# Exploring a minibinder interface on a DUF2017 family protein

The target is a DUF2017 family protein from Tessaracoccus.

Target sequence: MRPGDNEVVWEFDGSDGHASVMGALVVRHIEGLDDLLPEDYDDPMDQLAAEFADRPDELVEADPELARLFPPALEDEEQARQFRRDAITQQARDRIEAARMVLADVSMEDDAVVYVTMGRIDAWVKTMSAIRAQWNVDLTGSTDRLAEATRRDVANNPTAVAVCDWLGYLIEDALEARIMALRAGEL

Starting minibinder: MKEKTREEIIEDAAKFLISLLKKSGEFTEEDAEIAKRYAKEISSSGMEDPDAIIALLDGFAKFMRRRR

Modelled complex:
């Protein structure tokens, strides 16, 4: 029997500042993504016009951390560029939705264990993976390709290394816990 | 259970971040004392909790870069 969506499958240690740090990283992630969305308007025609005037691809191209999350268009045609702009907006909404689930989980718990359900654990993995990828851009300094960090970059960026390593551990721990929950349900 | 003050939240976050940096092997006890003083300045600044914690991360990154 598979775990239901409301069954707890993973525990995140939120004590001693862990939850507060995770929450801050998630809030910053949401704020960066929110800049890619058009403003909200009441009139549907005003909303449509705002969406067509929006240039999230220009914002993404200007910010290496966002560029890491949103691949470039394969074609340099206006139709392909418009398709990419729409995809960026939709993908940003999807990432914000996942990140808000994580934020709600870390914000509802006391300074102790955060209990993550089966229905929410994929949002945690998606959000932590995105944040880790963005911090890896800070580590490498690369703007538009997967360049390897120089030895000097690594030595000069121990904070980025520490954050990436912590998130990497959490991602592996969450994935292992998900696998164990699925196996226990089969027994 | 008990509610933490804003200063306690920020100081606990700083302790955690310092502990992560100590695992790198390049973070001395002198570095830790400087980082703790910076964290106290941030905790008394009046920033909202997420902004204060990001300021810790940014400040620690700048400090680590300069000491090299």
């Amino acid at each position: 029997m598979r775990p239901g969506d409301n069954e707890v499958v993973w525990e995140f240690d939120g004590s001693d500042g862990h939850a507060s740090v995770m929450g801050a990283l998630v809030v910053r992630h949401i704020e960066g993504l929110d800049d890619l969305l058009p403003e909200d308007y009441d009139d549907p025609m005003d909303q449509l016009a705002a969406e067509f005037a929006d240039r999230p691809d220009e914002l993404v191209e200007a910010d290496p951390e966002l560029a890491r999350l949103f691949p470039p268009a394969l074609e340099d045609e206006e139709q392909a560029r418009q398709f990419r702009r729409d995809a960026i907006t939709q993908q940003a909404r999807d990432r914000i939705e996942a990140a808000r689930m994580v934020l709600a989980d870390v914000s509802m718990e006391d300074d102790a264990v955060v209990y993550v359900t089966m229905g929410r654990i994929d949002a945690w993995v998606k959000t932590m993976s995105a944040i880790r990828a963005q911090w890896n851009v800070d580590l490498t300094g690369s703007t538009d390709r997967l360049a390897e960090a120089t030895r000097r970059d690594v030595a000069n960026n121990p904070t980025a290394v520490a954050v990436c390593d912590w998130l990497g551990y959490l991602i592996e721990d969450a994935l292992e816990a998900r696998i164990m929950a699925l196996r226990a349900g089969e027994l | 259970m008990k509610e933490k003050t804003r200063e306690e939240i920020i100081e606990d976050a700083a302790k955690f971040l310092i502990s992560l940096l100590k695992k790198s092997g390049e973070f001395t006890e002198e570095d830790a004392e400087i980082a703790k003083r910076y964290a106290k300045e941030i905790s008394s600044s009046g920033m909202e909790d997420p902004d204060a914690i990001i300021a810790l991360l940014d400040g620690f990154a700048k400090f680590m870069r300069r000491r090299r």

All structures here are modeled, and the effects on binding are computed estimates that have not been tested experimentally.

## The binder's first and third helices

What does D49E do at a position in binder helix 3 that has no steady contact with the target?

Prediction: The replacement is computed to be favorable, and this variant becomes the working design. E49 makes no steady contact either. Elsewhere, binder E26 now packs against target P158 and the backbone of binder A61 hydrogen-bonds to target T159, while binder R65 loses its hydrogen bond to target N157. Any benefit is probably indirect.

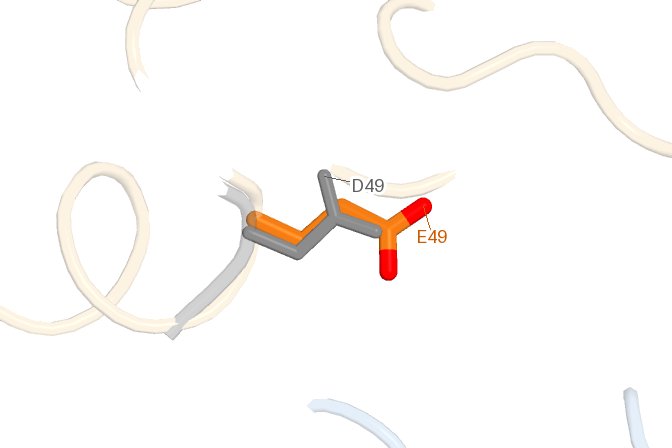
Binder D49E, with the old side chain in gray and the new one in orange; target residues, blue in these close-ups, are too distant to appear here. In every panel, a dashed line is a polar contact in that particular model; the text follows the consensus of the predictions, so the two can differ.

How does L17N/L20R/L57F fare, given that these three binder leucines rest on target V21, W166 and W135, respectively?

Prediction: The variant is predicted to bind far more weakly and is dropped. The model cannot place it on the target with confidence. Putting polar or charged groups into two hydrophobic contacts while enlarging a third plausibly disrupts the fit, though no single replacement can be blamed.

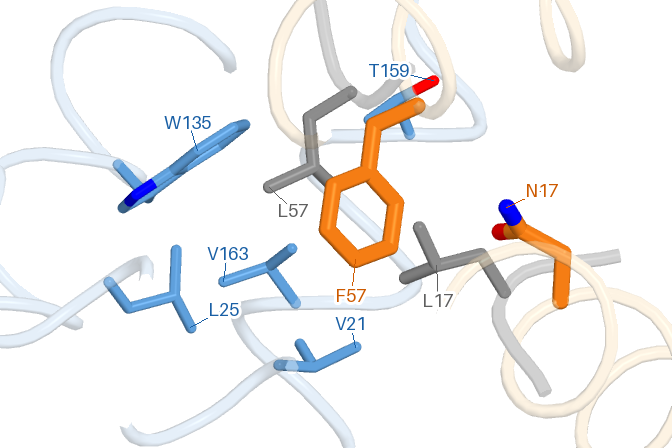
Binder L57F and L17N with target V21, L25, W135, T159 and V163.

## The surface around target R28

What comes of D12E/I54M, where binder D12 grazes target D16 and G17, and binder I54 packs against target A24 and R28?

Prediction: Predicted binding is essentially unchanged, so the working design stays. Both new side chains keep the same partners, although binder E26 slips off target P158. Methionine apparently covers the same nonpolar surface as isoleucine.

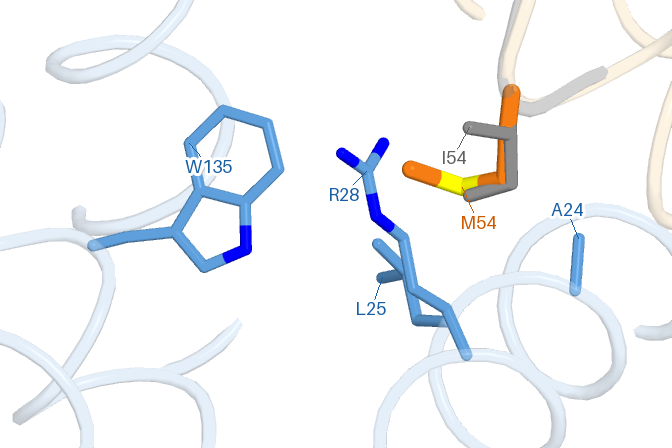
Binder I54M with target A24, L25, R28 and W135.

What happens with I54D/D58W/R68W? Binder I54 lies against target A24 and R28, binder D58 forms a salt bridge with R28, and binder R68 brushes target A155 and N156.

Prediction: There is little net change in predicted binding, and the variant is set aside. Binder D54 gives up target A24 but takes over the salt bridge to R28. Binder W58 packs against target W135, N157 and A160, and binder W68 against A155. With other contacts also shifting, gains and losses may cancel, and the relocated acid may stand in for D58.

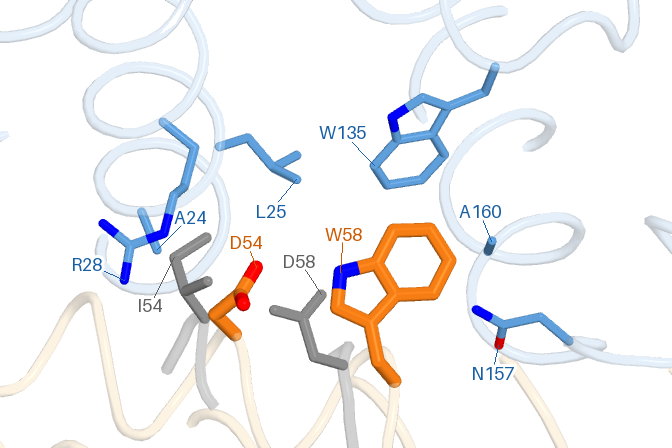
Binder D58W and I54D with target A24, L25, R28, W135, N157 and A160.

What does D58S do on its own to the position that pairs with target R28?

Prediction: The replacement is computed to be unfavorable and is not kept. Binder S58 has no steady target contact. Binder L20 picks up target A162, but binder E26 and A61 lose their packing against target P158 and T159. The likely cost is the salt bridge: serine is short and neutral, and this time no new acid compensates.

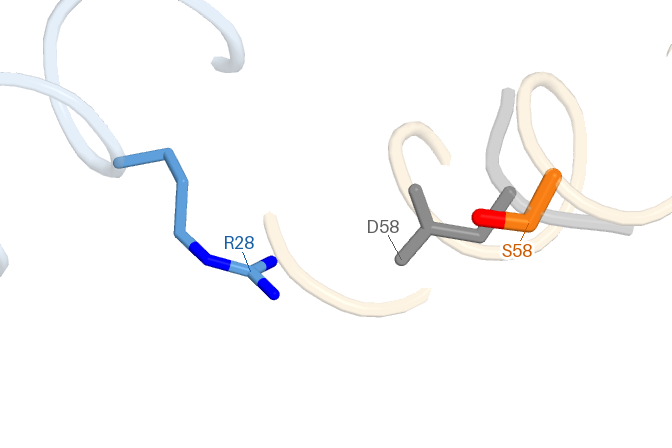
Binder D58S with target R28.

Does I54M alone alter the binder's fit against target A24 and R28?

Prediction: Predicted binding stays about level, and the working design keeps I54. Methionine reaches both of the same target residues, while binder K4 stops packing against target D111. The two hydrophobic side chains look interchangeable here.

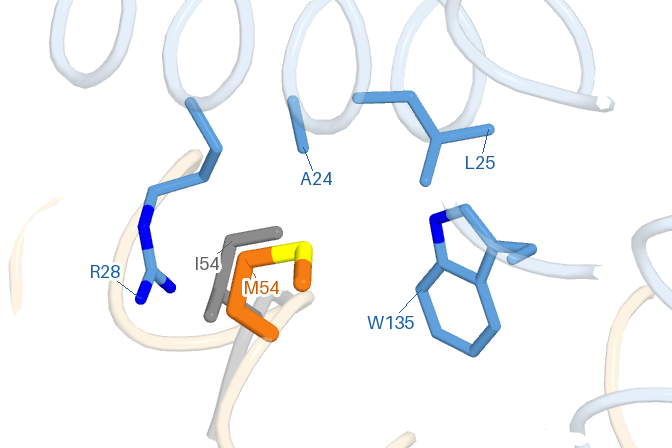
Binder I54M with target A24, L25, R28 and W135.

What about E26D/D58E, which shortens the binder's loop acid on target P158 and lengthens the acid paired with target R28?

Prediction: The variant is computed to be neutral and is not adopted. Binder D26 loses steady contact with the target, while binder E58 preserves the salt bridge. Together with the other variants at position 58, this suggests that having a negative charge near target R28 matters more than which residue supplies it.

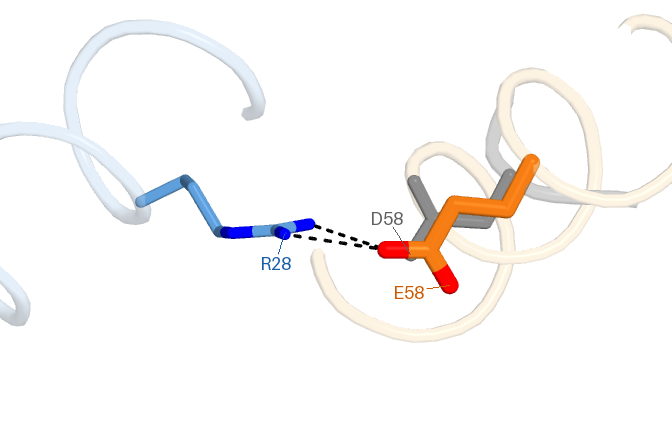
Binder D58E with target R28.

## The patches at target V21, A24 and P158

How does the binder respond to F16L/L21M/R68I? Its F16 packs against target H18, V21 and W166, its L21 against P158 and T159, and its R68 only skims A155 and N156.

Prediction: Predicted binding hardly moves, and the working design stands. Binder L16 touches target G17, H18 and V21 but no longer reaches W166. Binder M21 keeps both partners, and binder I68 just grazes target N156. Among other shifts, binder F27 replaces E26 on target P158 and binder L57 gains target L25, which may offset the smaller side chain at position 16.

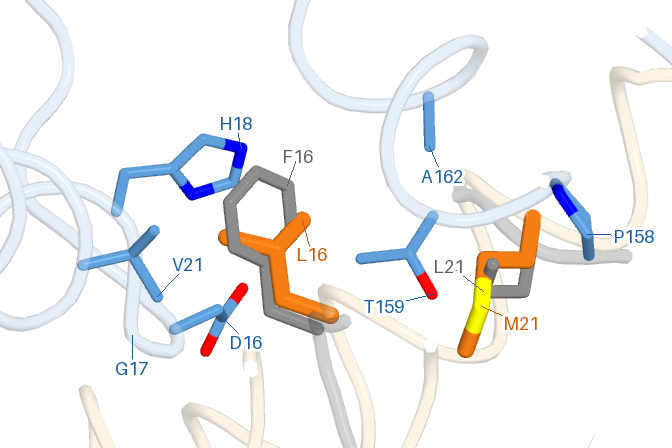
Binder F16L and L21M with target D16, G17, H18, V21, P158, T159 and A162.

What is the effect of P50A, near the start of binder helix 3, where proline sits on target A24 and V27?

Prediction: The replacement leaves predicted binding about where it was and is not carried forward. Alanine touches the same two residues. Elsewhere, binder L57 gains target L25 and binder E26 leaves target P158. A small nonpolar side chain seems sufficient at position 50, with or without a ring.

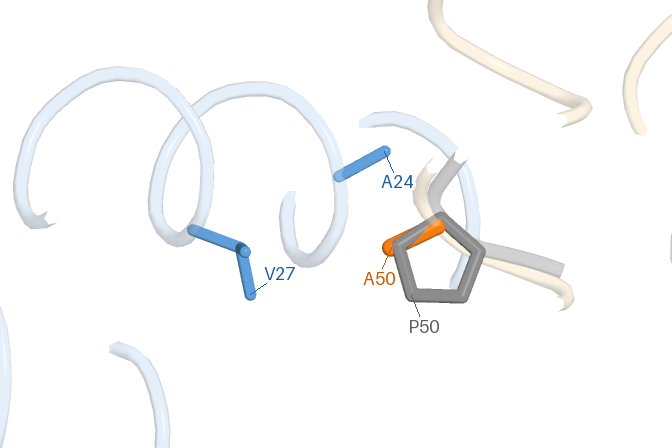
Binder P50A with target A24 and V27.

Where does A13S/I54M/G59K lead? Binder A13 lightly touches target G17 and V21, binder I54 packs against A24 and R28, and binder G59 has no steady contact.

Prediction: Predicted binding is improved, and all three replacements enter the working design. Binder S13 also grazes target S20, binder M54 packs only against R28, and binder K59 makes no steady contact. Binder E49 gains a hydrogen bond to target S20, while binder L21 loses P158 and binder A61 loses T159.

The contacts do not clearly explain the gain. I54M was neutral alone, which points to the other replacements or the combination. Lysine favors a helix more than glycine does, so a steadier helix 3 is one possibility.

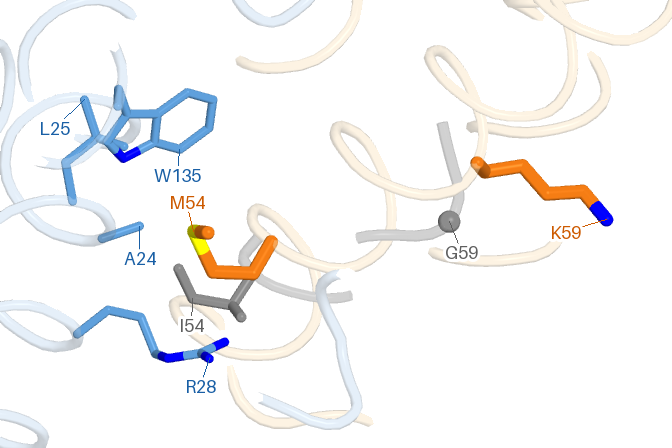
Binder I54M and G59K with target A24, L25, R28 and W135.

What follows from E26A/F60I, now that binder E26 has no steady contact and binder F60 only brushes target T159?

Prediction: This variant is predicted to bind more tightly and becomes the working design. Binder A26 packs against target P158, while binder I60 remains at the fringe of T159. Binder L20 gains target A162 and binder M54 gains A24, although binder E49 loses its hydrogen bond and binder D51 sits near the like charge of target E31. A small nonpolar residue may suit the proline ring better than an acid does, but the two replacements cannot be separated.

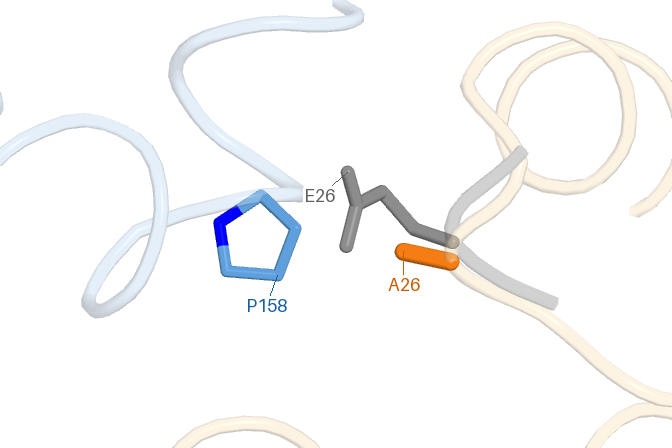
Binder E26A with target P158.

## Target W166 and the binder's periphery

What does L20V do, shortening a binder side chain that packs against target A162 and W166?

Prediction: Predicted binding is sharply reduced, and the working design keeps leucine. Binder V20 still touches target A162 but falls short of W166, and a salt bridge between binder D58 and target R28 does not rescue it. Leucine's reach to the tryptophan ring probably matters, and valine is also less at home in a helix. The result fits the earlier setback with a variant containing L20R.

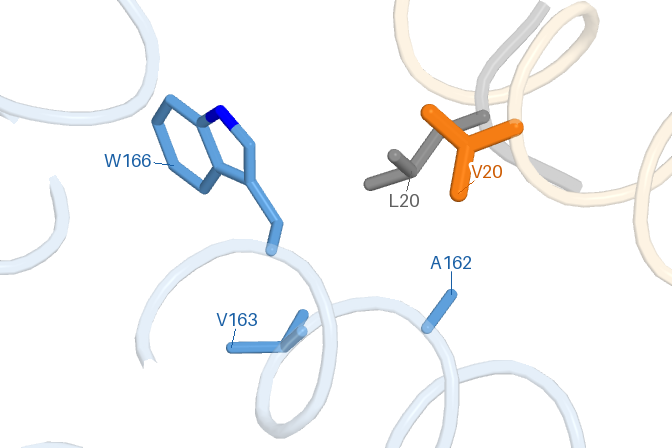
Binder L20V with target A162, V163 and W166.

Does R37K matter, at a position in binder helix 2 with no steady target contact?

Prediction: It is computed to make essentially no difference and is left out. Lysine keeps the positive charge and likewise stays clear of the target.

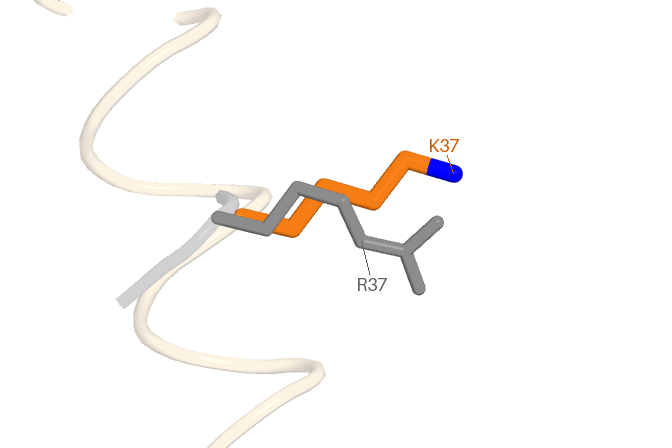
Binder R37K, with no target residue near enough to draw.

How does F16L/A26R/I60Y play out? Binder F16 spans target G17, H18, V21 and W166, binder A26 rests on P158, and binder I60 skims T159.

Prediction: The combination is computed to be unfavorable and is discarded. Binder L16 retains only target H18 and V21, binder R26 has no steady contact, and binder Y60 still just grazes T159. Binder L20 also loses target A162. Because F16L was tolerated in an earlier combination, it cannot simply take the blame. Thinner packing at several sites together is a plausible cause.

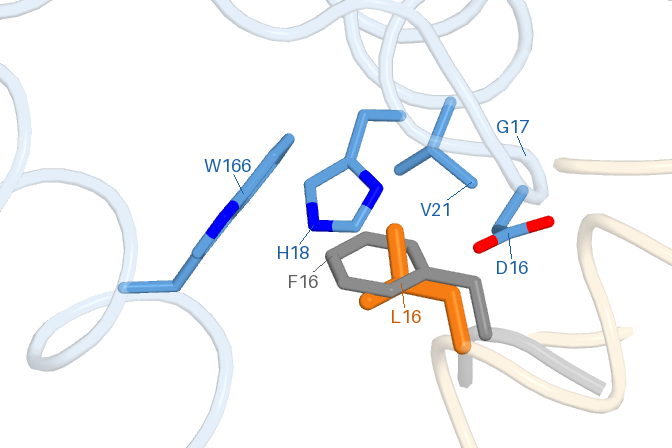
Binder F16L with target D16, G17, H18, V21 and W166.

What about M1S/P50A, which changes the binder's noncontacting first residue and its proline on target A24 and V27?

Prediction: Predicted binding is effectively unchanged, and neither replacement is kept. Binder S1 makes no steady contact, and binder A50 again holds both partners, supporting the idea that either small side chain fits.

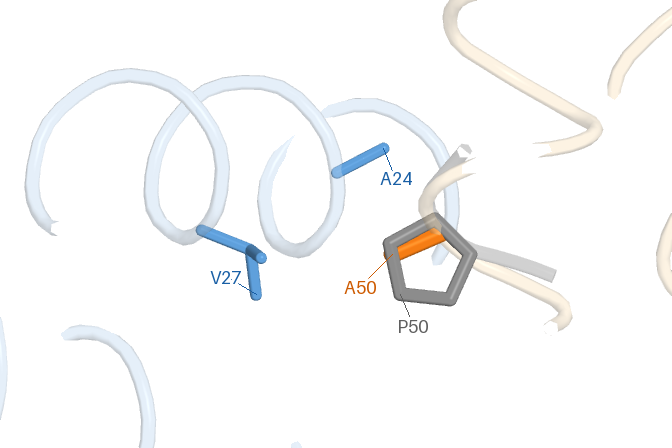
Binder P50A with target A24 and V27.

What does M1S/D12E do, given that binder M1 has no steady contact and binder D12 now lies near the like charge of target D111?

Prediction: The variant is predicted to bind about as tightly as the working design, which stays in place. Binder S1 remains free, binder E12 brushes target D16 and G17, and binder D58 pairs with target R28. Moving the acid away from D111 brings no clear benefit, perhaps because it ends up beside another aspartate.

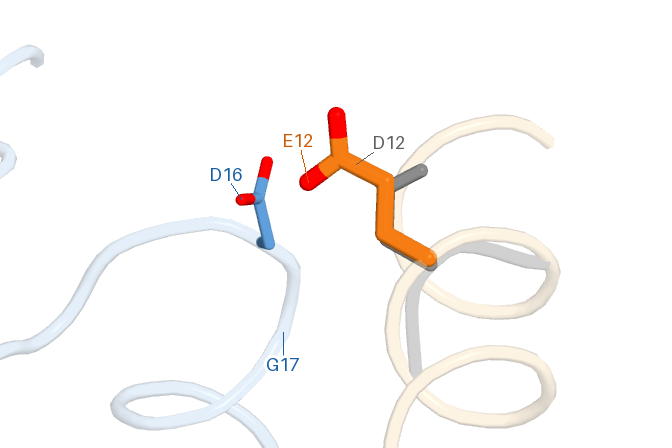
Binder D12E with target D16 and G17.

Does T28N have an effect, in a binder loop position with no steady hold on the target?

Prediction: The replacement is computed to be neutral and is not taken up. Asparagine is also small and polar, and it finds no steady partner on the target either.

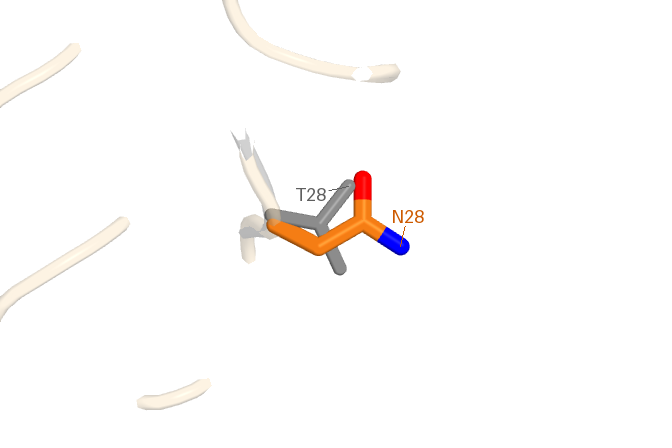
Binder T28N, with no target residue within drawing distance.

## What this target wants from a binder

The best design carries A13S/E26A/D49E/I54M/G59K/F60I. It is predicted to bind far more tightly than the starting design, with a confidently modeled interface.

Final minibinder: MKEKTREEIIEDSAKFLISLLKKSGAFTEEDAEIAKRYAKEISSSGMEEPDAIMALLDKIAKFMRRRR

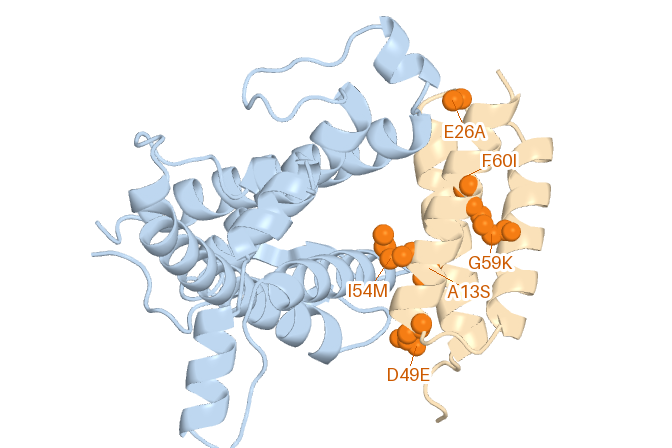
The whole final complex, with the target in pale blue, the binder in pale orange and side chains that differ from the start as orange spheres.

The predictions favor a hydrophobic face built from binder helices 1 and 3. The clearest preference is at binder position 20, for a leucine that reaches target W166. Around it, binder F16, L17 and I53 cover target V21, and binder L57 meets target W135, T159 and V163. Binder L21 and A61 add packing on target T159, and binder M64 on P158.

Toward the edges, the models accept proline or alanine at binder position 50 and isoleucine or methionine at 54. The best design pairs a small A26 on target P158 with I60, and places binder K4 in a salt bridge with target D111. An acid within reach of target R28 also appears useful, although that salt bridge comes and goes and is not steady in the final model.

The predictions argue against shortening binder L20, removing the acid at 58 without a substitute, or loading the central leucine positions with polar and bulkier groups at once. Combining a smaller residue at 16 with larger ones at 26 and 60 is also disfavored. Conservative replacements away from the interface mostly change little, though D49E suggests that even a residue with no steady contact can influence predicted binding.